# Nanobody substitutions against an Algimonas DUF952 protein

The target is a DUF952 domain-containing protein from Algimonas, possibly a single domain of a longer chain. Its site combines helix, strand and loop residues, offering histidines, acidic groups and nonpolar surfaces.

Target sequence: MSEITPTATTVYKILTPDEWDKVCGEGETRGSPLDRADGFIHFSTPAQLSDTLSKHFTGAGPLVLAEIPLSQLSEQDVRWEAARQGDLFPHLYGILRRDSISQHWPLHADDRGVYVLPETMSQT

The binder is a 116-residue nanobody that reaches the site with all three CDR loops.

Starting sequence: QVQLVESGGGLVRTGGSLRLSCAASGSISSGFRAKWYRQAPGLQREWIATIYYEGLVKYASSVEGRFTGSRENEETVYLYLNNLEPEDTAVYYCEVTDLLTAEKYWGQGTQVTVSS

The predicted pose of the binder on its target:
Amino acid sequence: MSEITPTATTVYKILTPDEWDKVCGEGETRGSPLDRADGFIHFSTPAQLSDTLSKHFTGAGPLVLAEIPLSQLSEQDVRWEAARQGDLFPHLYGILRRDSISQHWPLHADDRGVYVLPETMSQT
Amino acid sequence: QVQLVESGGGLVRTGGSLRLSCAASGSISSGFRAKWYRQAPGLQREWIATIYYEGLVKYASSVEGRFTGSRENEETVYLYLNNLEPEDTAVYYCEVTDLLTAEKYWGQGTQVTVSS
């Protein structure tokens, strides 16, 4: 089974607009309310985004996608943890700084309820 | 309004197995994190497993290797109980936390009784 971590250089955070506003106003975040309850910030790789949005964010309304180069994060704080199918998901056990976010975009669902990913993502 | 229903409990002999399920009956339009707990009479509630929304599962050391949590779909999680012992006798509860709001929901519990 191939690991996604060896090829990924960029991870993504899906935020609500209110969560994004707080990151900007405070300069950092410990994550969404669920992230805080889980004890780590949930990220997605580029390859995982569409599936994550369709399975877990249906009906969530407007969102913000934040791009984080892995070089902006401490290797000690990032863990790649396996789901039941063996896929590894990146988790940050720590604080995400606004300065670590290289790009961000609004995400809106189309008429079918599907979020359209921005074409300017780093894709790696 | 979300309501959770646990099922699959019952009486089983030592060494037996059961499959518990936890299903949401209301609308959870976003993903969720699930936890399994158990409570024996006179004891504090004990955390057993966490099933994160991506499908990662973490276990308490007391059950690791014997219990397996899994997620079938956006509405149902399972807990497979294998190699059961009398000490596993308890009411088993699931807790669901909404991905977006972090609101928590509990079910009524399902009784597991392990006879020697």

Numbering is sequential along each chain and follows no antibody scheme. Substitutions are always in the binder, and target residues are labelled as such. Every complex here is a model, so structures and binding outcomes are predictions, not measurements. Each step starts from, and is compared with, the best design so far.

## Step 1: Y53I

Y53 in CDR2 lies against target L34, H42 and H56, with a backbone hydrogen bond to the last. Isoleucine makes a far poorer predicted binder. It keeps the hold on target H56 but loses the other two contacts, and binder Y52 also leaves target H42. Spanning this patch probably takes a long, flat ring.

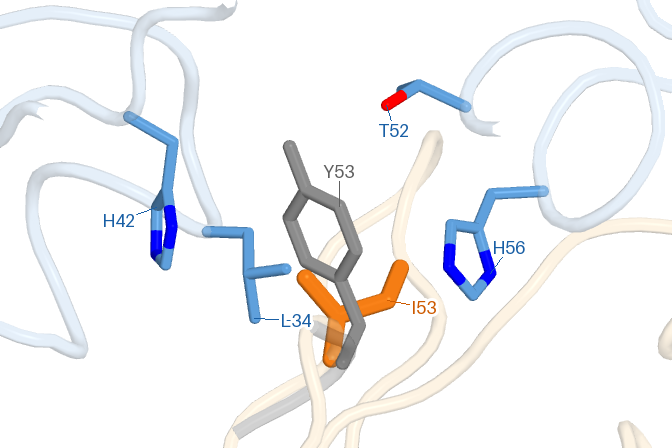
Y53I with target L34, H42 and H56, showing the old side chain in gray, the new one in orange and the target in blue. Each close-up shows one of several predicted models, with close polar atoms joined by dashes; the text counts only contacts that most of the models share.

## Step 2: L56R

L56 in CDR2 rests against target E81 and A82. The calculation strongly disfavors arginine, and the model cannot place the variant reliably. A nearby glutamate might seem inviting, but binder K58 already pairs with it, and a long charged chain may not fit.

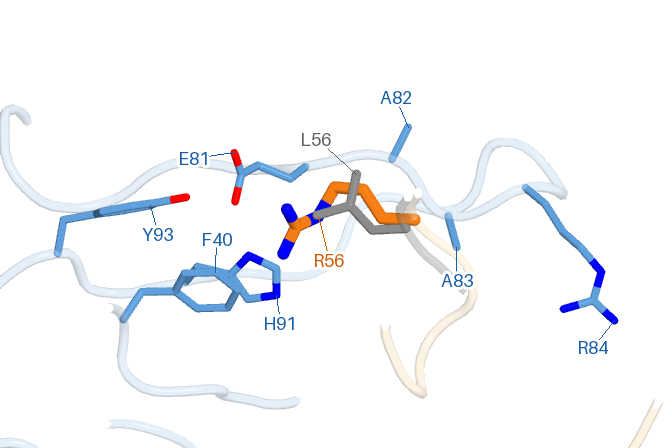
L56R laid onto the earlier pose, near target E81, A82 and R84.

## Step 3: L100I

L100 in CDR3 touches target F57 and A60. Predicted binding is reduced with isoleucine. The isomer touches the same residues, so the contacts do not explain the drop.

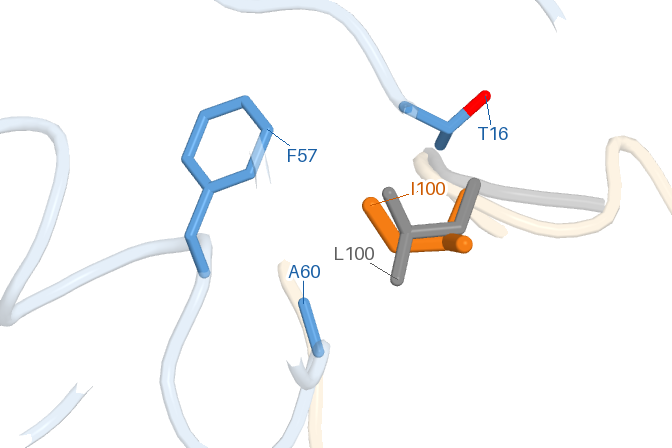
L100I beside target T16, F57 and A60.

## Step 4: S30P and L56V

S30 in CDR1 only grazes target H56 and T58, while L56 meets target E81 and A82. The calculation favors this pair, and both substitutions are carried forward. P30 settles against target H56, and V56 contacts target E81 and A83. Proline may stiffen the loop and valine may fit the strand more neatly, but their contributions cannot be separated.

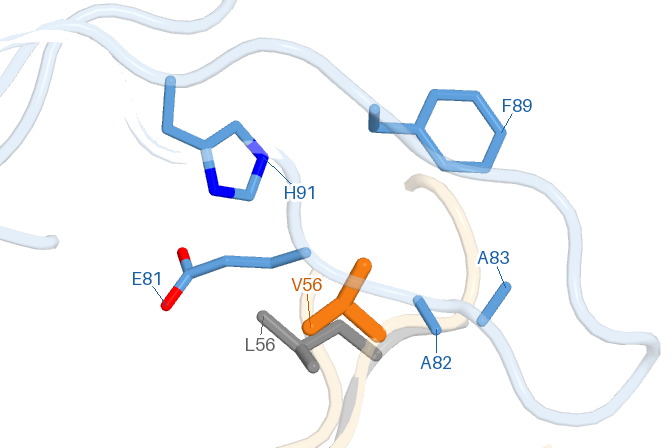
L56V with target E81, A82 and A83.

## Step 5: E54R and L99V

E54 in CDR2 hydrogen-bonds to target H42 and H91 and touches target F89. L99 in CDR3 contacts target L34, H56 and F57. Changing both sharply reduces predicted binding, leaving no dependable model of the complex. Arginine cannot accept hydrogen bonds as a carboxylate does, and valine has less reach than leucine; either could be responsible.

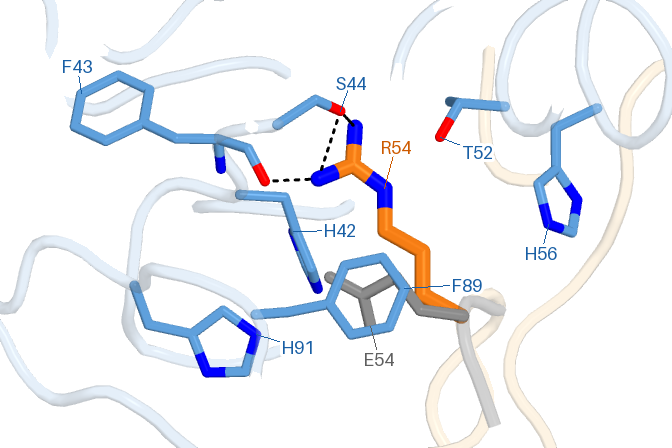
E54R among target H42, H56, F89 and H91.

## Step 6: L100F

L100 still sits by target F57 and A60. With phenylalanine, predicted binding is essentially unchanged, so leucine stays. The ring adds target T16, but binder G31 loses its hydrogen bond to target H56, and binder L99 loses touch with that histidine. Gains and losses may cancel.

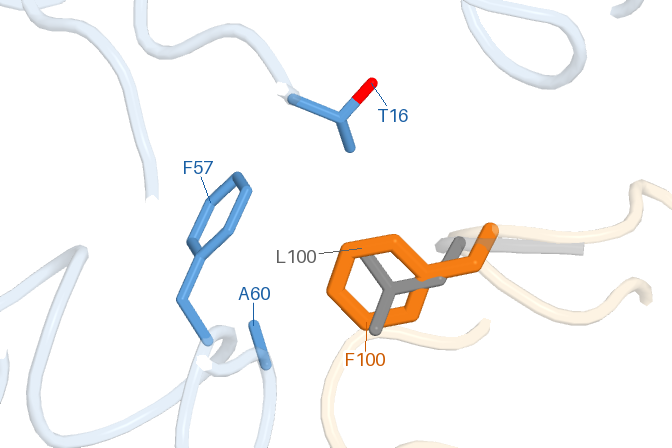
L100F with target T16, F57 and A60.

## Step 7: G55T and A102V

G55 in CDR2 brushes target A83 and R84, and A102 in CDR3 touches target P33. This variant is a much poorer predicted binder, and its placement is uncertain. Both substitutions add branched bulk, which could crowd the interface or strain a loop.

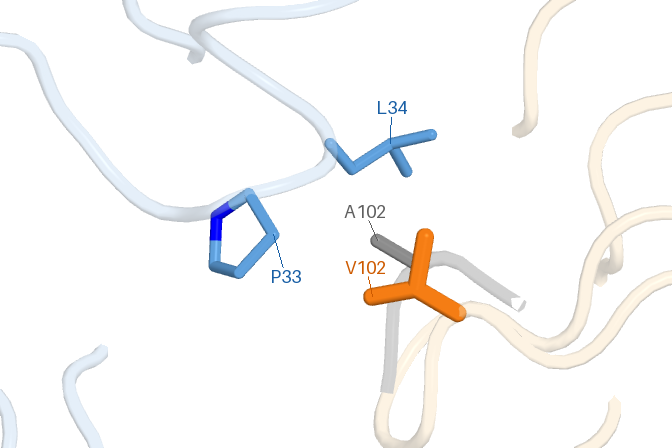
A102V next to target P33 and L34.

## Step 8: R33E and A102V

R33 in CDR1 forms a salt bridge with target D38, and A102 lies against target P33. The pair is heavily disfavored by the calculation, with no trustworthy binding arrangement. Glutamate facing aspartate should repel. However, A102V is shared with step 7, so the charge reversal cannot be blamed alone.

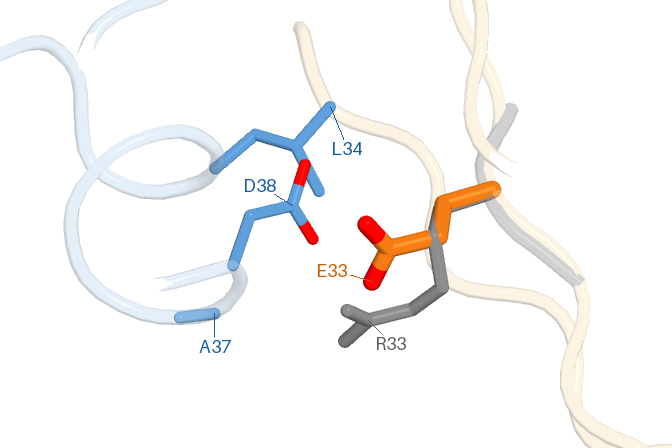
R33E laid onto the earlier pose, near target L34, A37 and D38.

## Step 9: G31A

G31 in CDR1 makes a backbone-to-backbone hydrogen bond with target H56. Adding a methyl group greatly reduces predicted binding. A31 touches the histidine but loses the bond, while binder Y53 leaves target L34 and binder L99 leaves target H56. The loop probably needs glycine's small size or backbone freedom.

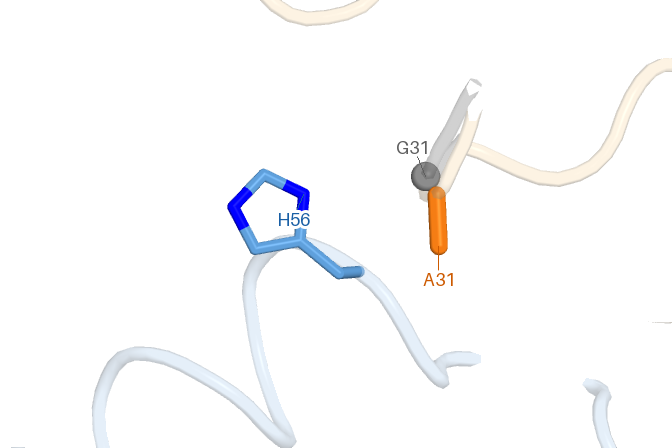
G31A beside target H56.

## Step 10: L99F

L99 contacts target L34, H56 and F57. Phenylalanine gives a better predicted binder and is kept. F99 meets the same residues, plausibly offering a broader face to the two target rings. The backbone bonding to target H56 also shifts: binder G31 and Y53 lose their bonds, while P30 trades its packing contact for one.

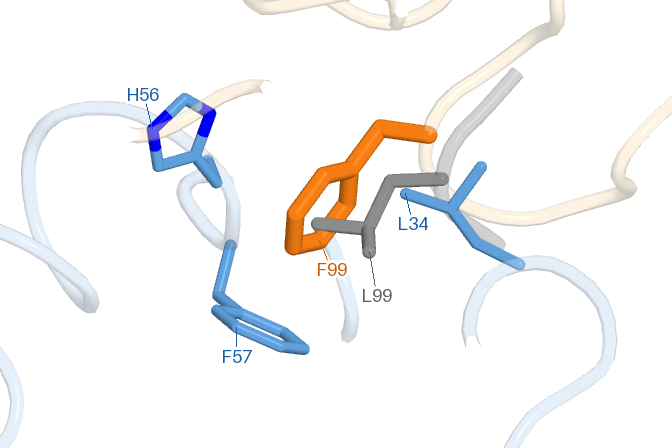
L99F with target L34, H56 and F57.

## Step 11: E54T

E54 bonds to target H42 and H91 beside target F89. The calculation disfavors threonine. T54 keeps the F89 contact but neither hydrogen bond, probably because it is too short to reach the histidines.

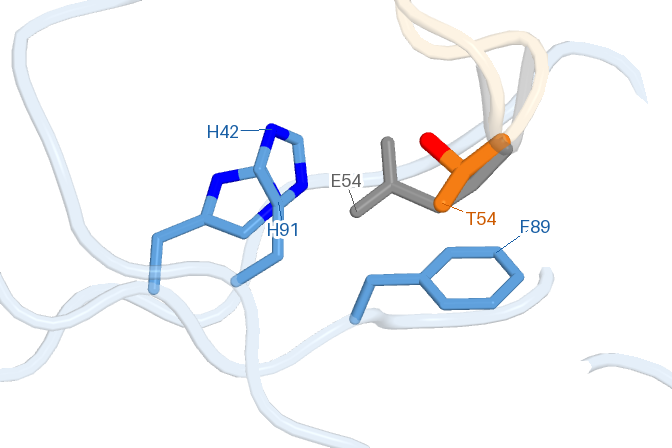
E54T with target H42, F89 and H91.

## Step 12: T97A

T97 in CDR3 leans on target L34. Predicted binding is improved with alanine, and this becomes the best design so far. A97 hardly reaches that leucine; binder R33 and A102 now contact it, while Y53 and F99 no longer do. Removing a branched polar group may let the loops settle more comfortably around it.

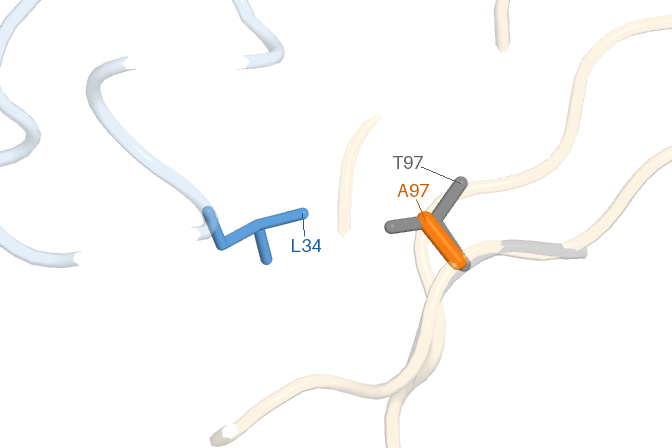
T97A next to target L34.

## Step 13: G55A

G55 makes only glancing contact with target A83 and R84. Alanine leaves predicted binding about the same and is not adopted. Its contacts are equally faint, suggesting room for a methyl group but little to gain from one.

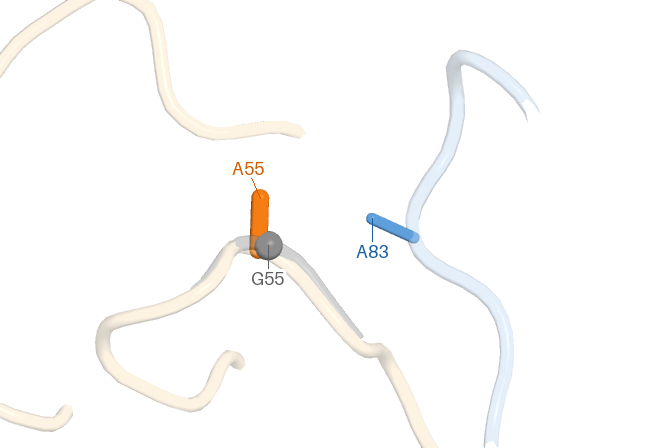
G55A near target A83.

## Step 14: E54I

E54 still links target H42 and H91 and touches target F89. Isoleucine yields a far poorer predicted binder that the model cannot position with confidence. A hydrocarbon side chain offers the histidines no hydrogen-bond partner, a likely reason for the loss.

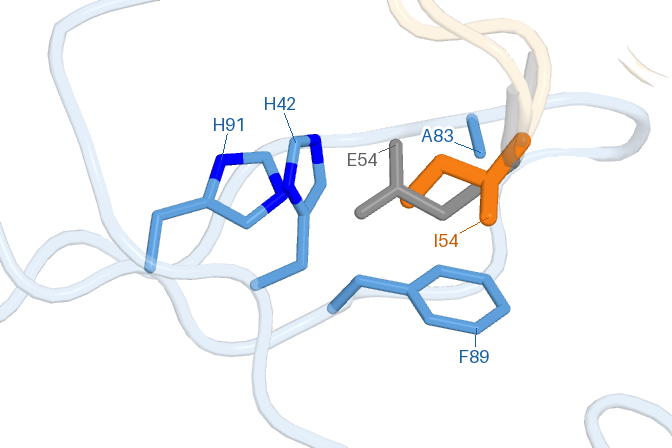
E54I with target H42, F89 and H91.

## Step 15: E54D and F99S

E54 bridges the same two target histidines, and F99 covers target H56 and F57. Together these substitutions cut predicted binding severely. D54 keeps target H91 and F89 but misses H42, and S99 only skims target L34 and H56. The backbone bond to target H56 moves from binder P30 to Y53. Both the shorter acid and the missing ring could contribute.

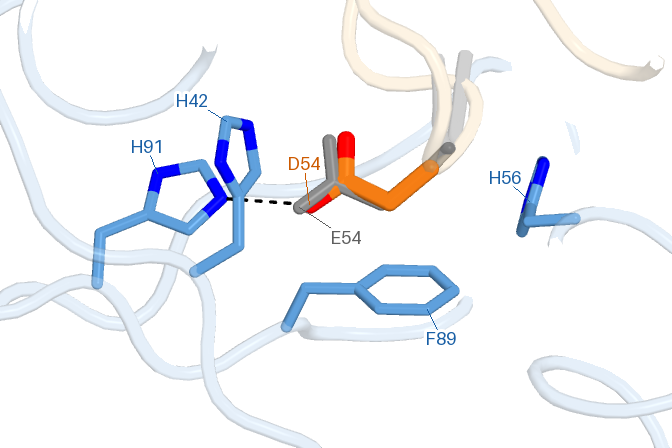
E54D among target H42, H56, F89 and H91.

## Step 16: G31L and Y52I

G31 now only grazes target H56, while Y52 in CDR2 spans target D38, F40 and H42. The calculation strongly disfavors the combination. L31 contacts target K55 and H56, I52 retains only target F40, and binder P30 loses its hydrogen bond. New bonding between binder Y53 and target H42 does not appear to compensate. Step 9 makes the lost glycine a suspect, though the lost ring may matter too.

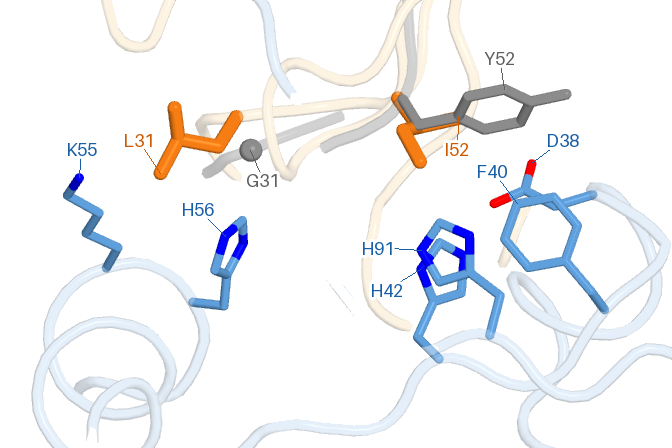
Y52I and G31L with target D38, F40, H42, K55 and H56.

## Step 17: P30S and L100N

P30 bonds through its backbone to target H56, and L100 touches target F57. Predicted binding holds roughly steady, and neither substitution is retained. S30 preserves the bond, which needs no particular side chain, while N100 leaves target F57 and brushes target P33. Contacts gained by binder Y53 with target L34, and by binder framework E74 with target H56, may offset that loss.

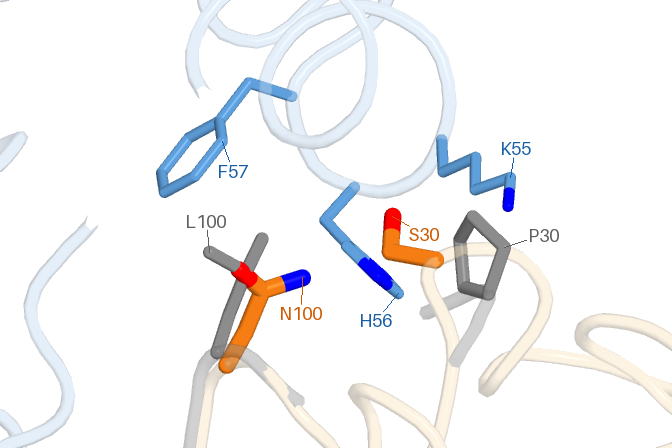
P30S and L100N near target K55, H56 and F57.

## The resulting design

The best design overall comes from step 12 and carries S30P, L56V, T97A and L99F. It is a far better predicted binder than the start, with a confidently modelled interface that also includes framework S70 against target R84 and framework E74 against target K55.

Final sequence: QVQLVESGGGLVRTGGSLRLSCAASGSISPGFRAKWYRQAPGLQREWIATIYYEGVVKYASSVEGRFTGSRENEETVYLYLNNLEPEDTAVYYCEVADFLTAEKYWGQGTQVTVSS

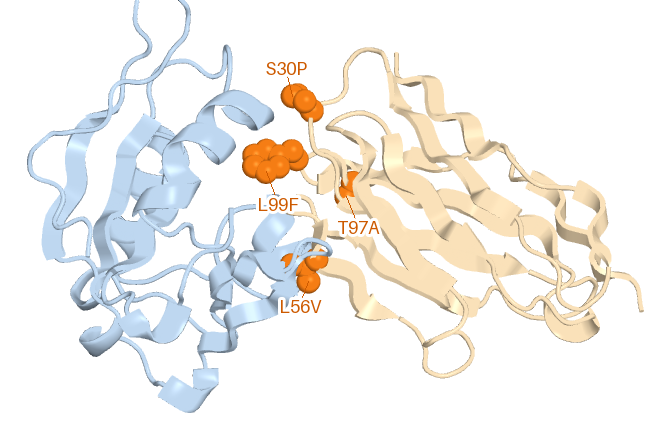
The final complex, with the target pale blue, the binder pale orange and side chains that differ from the start as orange spheres.

## What this target wants from a binder

The predictions favor a binder built around the target's histidines. Glutamate at binder position 54 has the reach and hydrogen-bond acceptors to link target H42 and H91. Tyrosine at 53 and phenylalanine at 99 supply aromatic surface around target H56, with glycine at 31 and a backbone bond from position 30 alongside.

Small residues suit the flanks: alanine at 97 by target L34, and compact valine at 56, though valine is favored only in a pair with P30. Binder Y52 over target F40, the R33 salt bridge to target D38 and the K58 salt bridge to target E81 are sensible to keep, but none is tested alone. Position 55 tolerates alanine, and position 100 tolerates phenylalanine but fares worse with isoleucine.

The predictions argue against adding a side chain at 31, putting isoleucine at 53, replacing the glutamate at 54, or placing arginine at 56. Valine at 102 also deserves caution, since both variants containing it are much poorer predicted binders.